# Design review: a minibinder against dihydroneopterin aldolase

The target is dihydroneopterin aldolase from a TACK group archaeon, possibly a single domain of the enzyme.

Target sequence: MREDPARRFFAQDLSDRERAAFEAGIALATLYHQFIGAPLPSTRRGVRALERAMEEAVKQQPYREHVEVHIERGGRRGRRGPYGYGSLTGEALRARVVVRYGRARVYAALRYVPELKFPLMYVERVEEC

Starting binder, 74 residues: MSEYEKKAEELIKLAKEAVKNGAKKIAIHKNGSLVAEFFESDDEEERQDNLAALISLLKHFGRKGEEIDLEIEQ

The predicted pose of the binder on its target:
């Protein structure tokens, strides 16, 4: 692992697994809160371009091995947000991130869970490497 | 129109010009942090798709009252 100048601010006994999960949560929360409400391009190709731009920028941050962003077209049909038609909603945004910190790898996801009526951010899997 | 929205409109004009001039990369920085990156494409449709996404984000951040800047690499 390369030098981590922030390590001394974290709890001394924080494990690599705990740190990786924390960083994955930050990644998903930042992605969500940064982009929710954005007006969407009118075409699927334009929306895909937006997805790619978000993926590329998020991948530039430390520990993020992989980032996927998927924006569902026509999500909340018949609903209107404060920005009108075609705005990015919590129901439409899906994401997955893979974070590696030290000897730990965490797979985390953001998706709307209909049973909960909530855009849930959660750890799917933790592994040692 | 707020000062932030006026700035976003100025940046949209710069982005359109940069795409027209074949910029290799256009990146949006929000409060000094990279939040979106768009790369050159040989495909005219892809360039227009990227521009649409770029405009969407600039409007979004302008409406939110964020400090935004463009990084343009020719």
């Amino acid at each position: 692992m390369r030098e981590d100048p922030a390590r001394r601010f974290f709890a001394q006994d924080l494990s690599d697994r705990e740190r990786a999960a924390f960083e994955a949560g930050i990644a998903l929360a930042t992605l969500y809160h940064q982009f929710i409400g954005a007006p969407l391009p009118s075409t699927r190709r334009g929306v895909r371009a937006l997805e790619r731009a978000m993926e590329e920028a998020v991948k530039q941050q430390p520990y993020r091995e992989h980032v996927e962003v998927h924006i569902e077209r026509g999500g909340r049909r018949g609903r209107r947000g404060p920005y009108g038609y075609g705005s990015l909603t919590g129901e439409a945004l899906r994401a997955r991130v893979v974070v590696r910190y030290g000897r730990a790898r965490v797979y985390a996801a953001l998706r709307y869970v209909p049973e909960l009526k909530f855009p849930l951010m959660y750890v799917e899997r933790v592994e040692e490497c | 129109m707020s000062e932030y929205e006026k700035k976003a409109e100025e940046l949209i004009k710069l982005a359109k010009e940069a795409v027209k001039n074949g910029a290799k990369k256009i990146a949006i920085h929000k409060n000094g942090s990279l939040v979106a990156e768009f790369f050159e494409s040989d495909d005219e449709e892809e360039r227009q798709d990227n521009l649409a996404a770029l405009i969407s984000l600039l409007k979004h951040f302008g409406r939110k009252g964020e400090e935004i800047d463009l990084e343009i690499e020719q």

The target's site comprises a helix end (H33 to F35), a loop (I36 to T43) and a helical face running from R45 through A49, L50, A53, E56 and A57 to Q60. The binder meets it mainly with its second strand and second helix. All structures and binding effects here are computed, not measured.

Each mutant is made from the reference, the best design so far, and its substitutions carry forward only if it becomes the new reference.

## 1. A36V, E45Y, D49Y and S56I

Binder E45 and D49 form salt bridges with target R45. Binder S56 hydrogen-bonds to the backbone of target P39, and binder A36 grazes target A53 and A57. Compared with the reference, this mutant shows a large predicted loss of affinity.

It cannot be placed reliably on the target, so its contacts are unknown. Removing two acids and a hydrogen-bonding hydroxyl is plausibly costly, but no single substitution can be blamed.

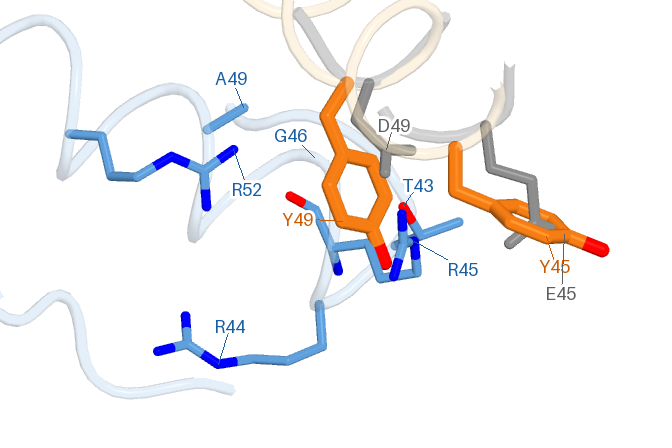
D49Y and E45Y, overlaid on the reference pose near target R45 and G46, with old side chains gray, new ones orange and target residues blue. Only one of the repeated predictions is pictured each time, with dashes for its possible hydrogen bonds; the text counts only contacts that most of the models share.

## 2. E37D, F39W, S56A and R63E

Binder E37 sits near the like-charged target E56, against which binder F39 rests. On the binder's helix, S56 hydrogen-bonds to target P39 and R63 brushes it. Carrying these substitutions, the binder is predicted to be weaker than the reference.

Binder D37 and W39 both contact target E56, and D37 gains a backbone hydrogen bond to target A53. Binder E63 has no stable partner, while binder A56 and H60 lack the former hydrogen bonds to target P39 and A38. A looser hold on the loop, with the charge repulsion unrelieved, may explain the loss.

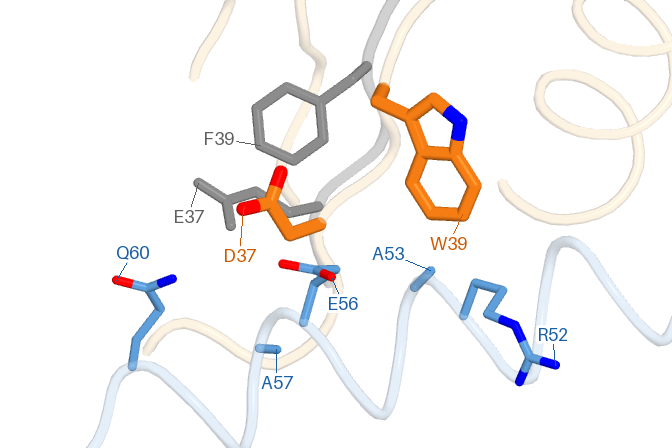
E37D and F39W beside target A53, E56 and A57.

## 3. E45P and F61Y

Binder E45 pairs with target R45, and binder F61, farther along the same helix, lies against target Q34 and F35. The predicted effect on affinity is strongly detrimental.

Binder P45 hardly reaches the arginine. Binder Y61 hydrogen-bonds to the backbone of target Q34, but binder H60 loses its bonds to target Q34 and A38, and binder S56 its bond to target P39. The tyrosine hydroxyl may displace the histidine, and proline may distort the helix.

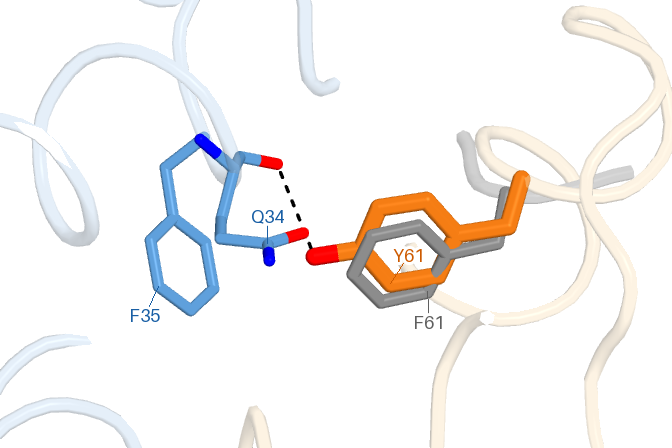
F61Y beside target Q34 and F35.

## 4. N50V

Binder N50, on the second helix, makes only glancing contact with target A49. After N50V, the binder is expected to bind tighter, and it becomes the reference.

Valine's own contact is just as light, but binder A36 now packs against target A53, binder E37 forms a backbone hydrogen bond with that alanine, and binder S56 reaches target P41. The benefit may be indirect, with a nonpolar side chain letting the binder seat better.

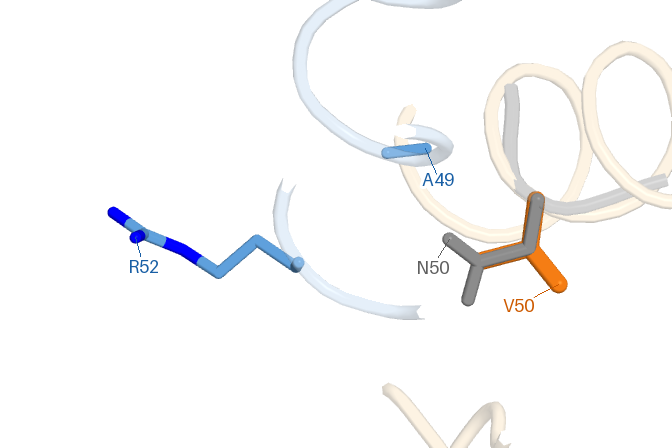
N50V near target A49 and R52.

## 5. R63Y

Binder R63, late in the second helix, grazes target P39. The predicted verdict on R63Y is an impaired binder.

Tyrosine finds no lasting contact. Binder E45 gains a salt bridge to target R45, but binder A36 and S56 lose their packing against target A53 and P41, respectively. This peripheral position may influence how the whole binder sits.

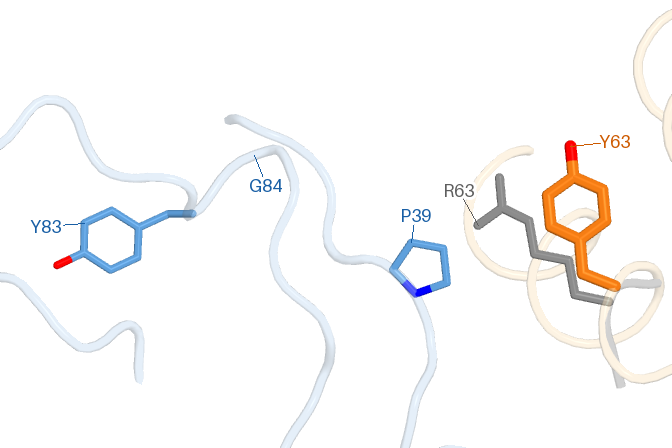
R63Y near target P39, Y83 and G84.

## 6. L34V

Binder L34, on the second strand, rests against target A57 and Q60. The L34V change is predicted to hurt binding.

Valine only skims target A57 and no longer packs against Q60. With the neighboring strand residues unchanged, the shorter side chain apparently gives up contact and gains nothing in return.

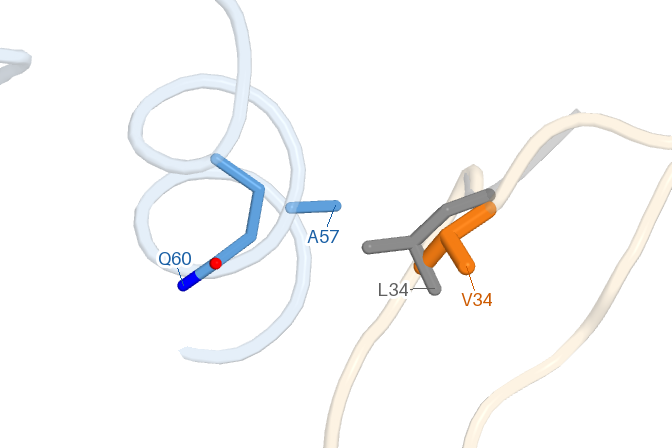
L34V beside target A57 and Q60.

## 7. D49T and S56A

Binder D49 forms a salt bridge with target R45. Binder S56 hydrogen-bonds to target P39 and touches P41. Compared with the reference, the mutant shows a large loss of computed affinity.

Binder T49 still touches the arginine but cannot pair with its charge, and binder A56 keeps only the packing on target P39. The missing acid is a likely cause, despite a new salt bridge from binder E45, though it is not tested alone.

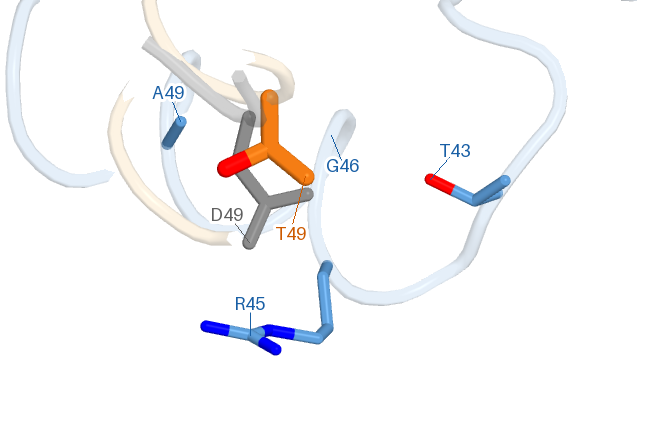
D49T beside target T43, R45 and G46.

## 8. E37V and S56A

Binder E37 makes a backbone hydrogen bond to target A53 but holds its charge near target E56. Binder S56 contacts target P39 and P41. Carrying both substitutions, the binder is predicted to be stronger, and it becomes the reference.

Binder V37 keeps the backbone bond and packs against target E56 and A57, while binder D49 adds contact with target G46. Binder A56 retains packing on target P39 alone, without the hydrogen bond. Since S56A also appears in two weaker mutants, trading repulsion for packing at position 37 is the likelier source of the gain.

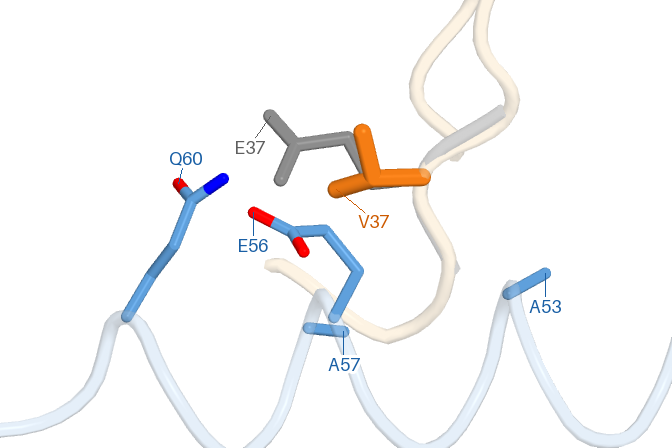
E37V beside target A53, E56 and A57.

## 9. F38I and F39L

The binder's strand residues F38 and F39 lie against target A53 and E56, respectively. No appreciable effect on affinity is expected, and the reference stays.

Both smaller side chains keep those partners, suggesting that aromatic rings are unnecessary here. Binder A52 gains contact with target P41, perhaps offsetting losses that include the bonds from binder D43 to target R45 and from binder K64 to target H33.

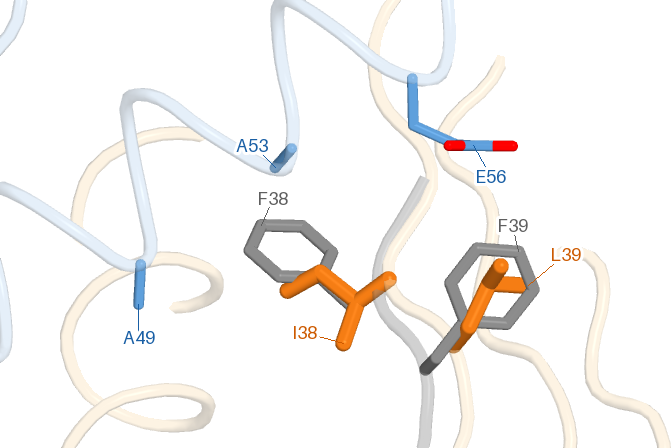
F38I and F39L near target A49, A53 and E56.

## 10. F38D, F39L, E45Q and F61Y

Binder F38, F39 and F61 rest on target A53, E56 and F35, respectively, while binder E45 brushes target R45. After these substitutions, the binder is expected to bind far more loosely.

Binder L39 and Q45 pack against the same partners, but D38 has none, and Y61 again hydrogen-bonds to the backbone of target Q34. Binder D43 and D49 lose contacts around target R45. Plausible causes are an acid replacing a nonpolar contact and the tyrosine shared with mutant 3.

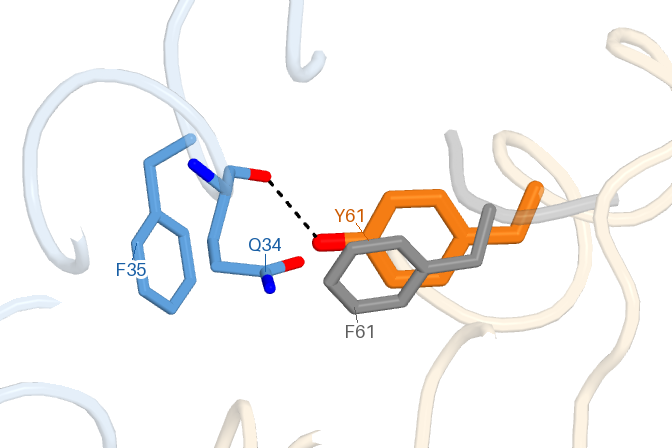
F61Y next to target Q34 and F35.

## 11. D49E and A52Q

Binder D49 pairs with target R45 and touches G46, while binder A52 just reaches target P41. The modelled verdict is an impaired binder.

Binder E49 hydrogen-bonds to target T43 and gives up the salt bridge, although binder E46 gains one to the arginine. Binder Q52 makes no stable contact, and binder A53 loses its packing on target A49. Since the charge is conserved, side-chain length may matter at position 49, though the glutamine could also contribute.

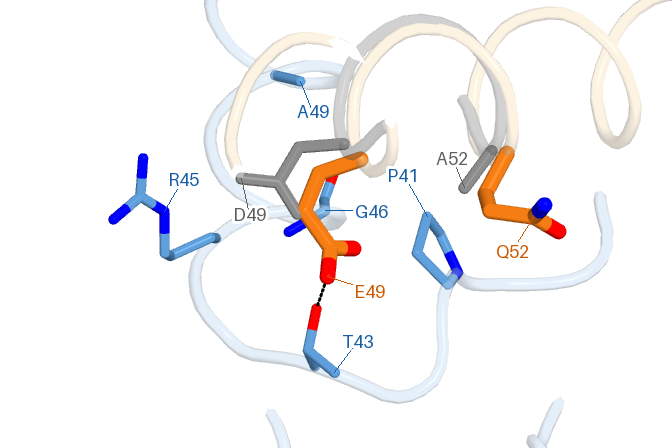
D49E and A52Q near target P41, T43 and R45.

## 12. L34V, D43K, V50D and A53V

Binder L34 contacts target A57 and Q60, and binder D43, in a loop, pairs with target R45. Binder V50 grazes target A49, and binder A53 sits against target A49 and L50. These changes are predicted to hurt binding severely.

Binder V34 keeps only target A57, and binder V53 only target L50. Binder K43 loses the salt bridge, while binder D50 forms one with target R52. Positive charge near target R45, extra bulk between the helices and the previously unfavorable L34V may all contribute.

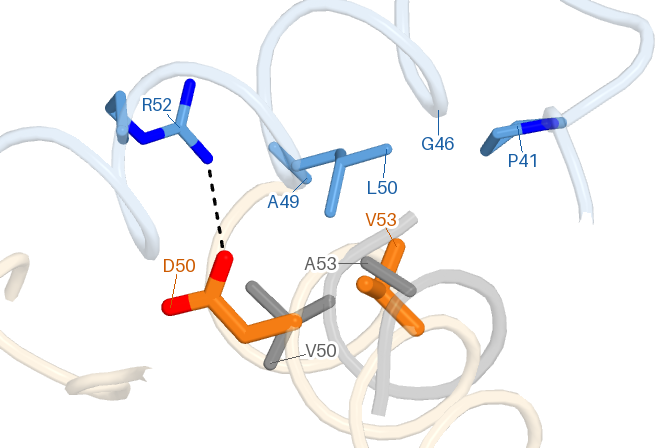
A53V and V50D beside target A49, L50 and R52.

## 13. V35F and H60I

Binder V35 touches target Q34. Binder H60 lies along target G37 to P39 and hydrogen-bonds to the backbone of target Q34 and A38. Compared with the reference, the mutant shows a large predicted drop in affinity.

Binder F35 contacts target Q34 and F35. Binder I60 touches target P39 and Y83, but its side chain cannot hydrogen-bond, and binder A53 and L57 lose packing. The histidine probably anchors the helix, although the bulky phenylalanine could also push it away.

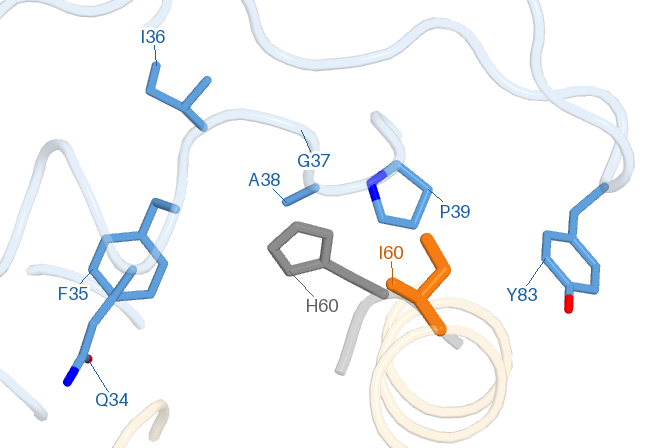
H60I beside target Q34, A38, P39 and Y83.

## 14. A36R

Binder A36, on the second strand, packs against target A53. Carrying A36R, the binder is predicted to be much weaker.

Arginine reaches instead to target Q60 and hydrogen-bonds there. Its binder neighbors L34, V35 and V37 lose contacts with target Q60, Q34 and A53, respectively. The long, charged side chain seems to unseat the strand at a cost that new hydrogen bonds do not repay.

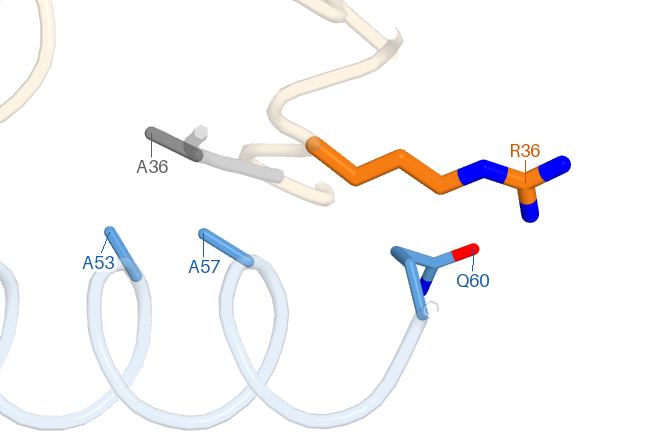
A36R near target A53, A57 and Q60.

## 15. A36T and V37F

Binder A36 touches target A53, while binder V37 bonds to that residue's backbone and rests on target E56 and A57. The expected effect on affinity is about neutral, so the reference stays.

The strand's contacts shift. Binder T36 only skims the target, binder V35 and F37 pack against target A53, and binder L34 trades its packing for a backbone hydrogen bond to target Q60. These gains apparently balance the losses, including the backbone bond at position 37.

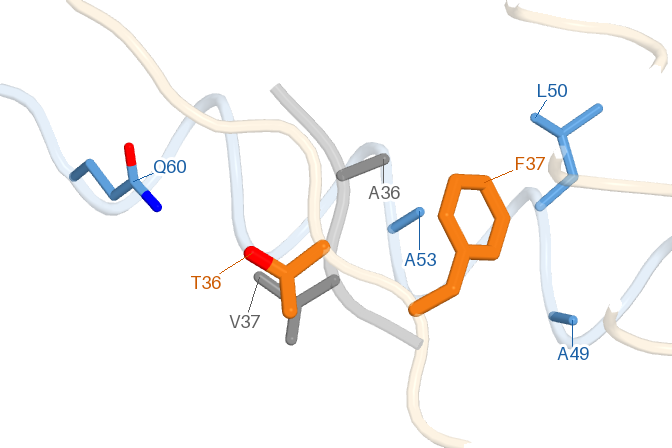
V37F and A36T near target A53 and Q60, with the old binder overlaid on the new pose.

## 16. L34V, V35I, A36N and L54A

Binder L34 contacts target A57 and Q60, binder V35 target Q34, and binder A36 target A53. Binder L54, on the helix, has no lasting target contact. After these substitutions, the binder is expected to bind tighter, and it becomes the reference.

Binder V34 makes a backbone hydrogen bond to target Q60, binder I35 packs among target F35, A53 and A57, and binder N36 hydrogen-bonds to target E56. Binder V37 loses its contacts, and binder A54 stays off the interface. The rearranged strand may no longer need leucine's reach at position 34, but the gain belongs to the four substitutions together.

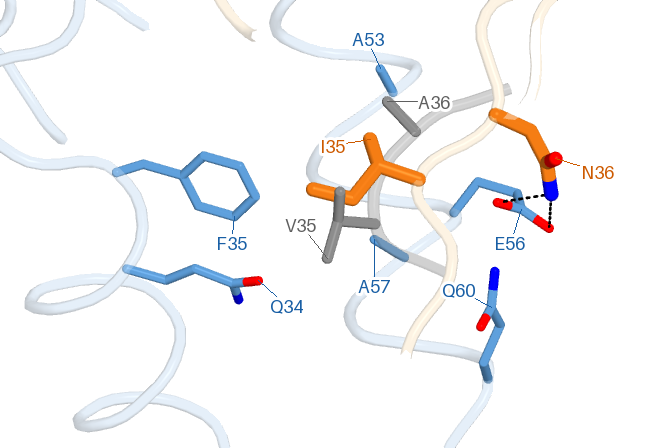
V35I and N36 from A36N near target F35, A53, E56 and A57, with the old binder overlaid on the new pose.

## The resulting design

Mutant 16 is the best overall, carrying L34V, V35I, A36N, E37V, N50V, L54A and S56A. It is predicted to bind far better than the starting design, with a confidently modelled interface.

Final sequence: MSEYEKKAEELIKLAKEAVKNGAKKIAIHKNGSVINVFFESDDEEERQDVLAAAIALLKHFGRKGEEIDLEIEQ

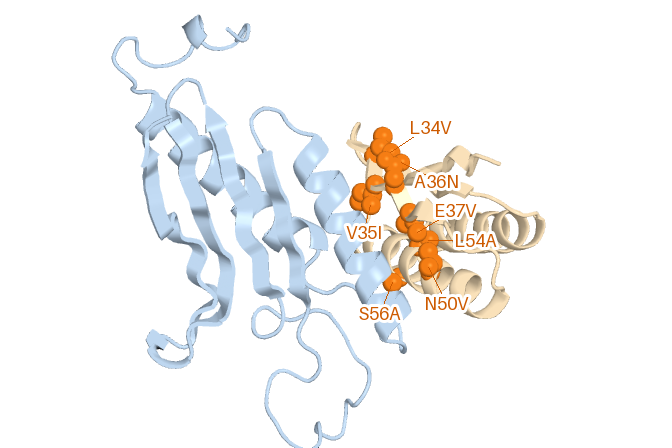
The final complex, with the target pale blue, the binder pale orange and side chains that differ from the start as orange spheres.

## What this target wants from a binder

The predictions favor a helix with a nonpolar middle and polar anchors at both ends. At one end, binder E46 and D49 pair with target R45. At the other, binder H60 hydrogen-bonds to the backbone of target Q34 and A38, and binder K64 to that of target H33. The binder's small V50, A52, A53 and A56 fit against target P39, P41, A49 and L50, while its larger L57 and F61 cover target F35.

On the strand, they favor a hydrophobic side chain at binder position 35, a compact neutral one at 36, an uncharged one at 37, and nonpolar ones, aromatic or aliphatic, at 38 and 39. Strand positions are best judged together, since valine at 34 is unfavorable alone yet belongs to the best design.

The predictions disfavor arginine at binder position 36 and tyrosine at 63, each tested alone. On the less direct evidence of combined substitutions, they also argue against replacing binder D49 or H60, putting tyrosine at 61, enlarging binder A53, or placing acids at 37 and 38, near target E56.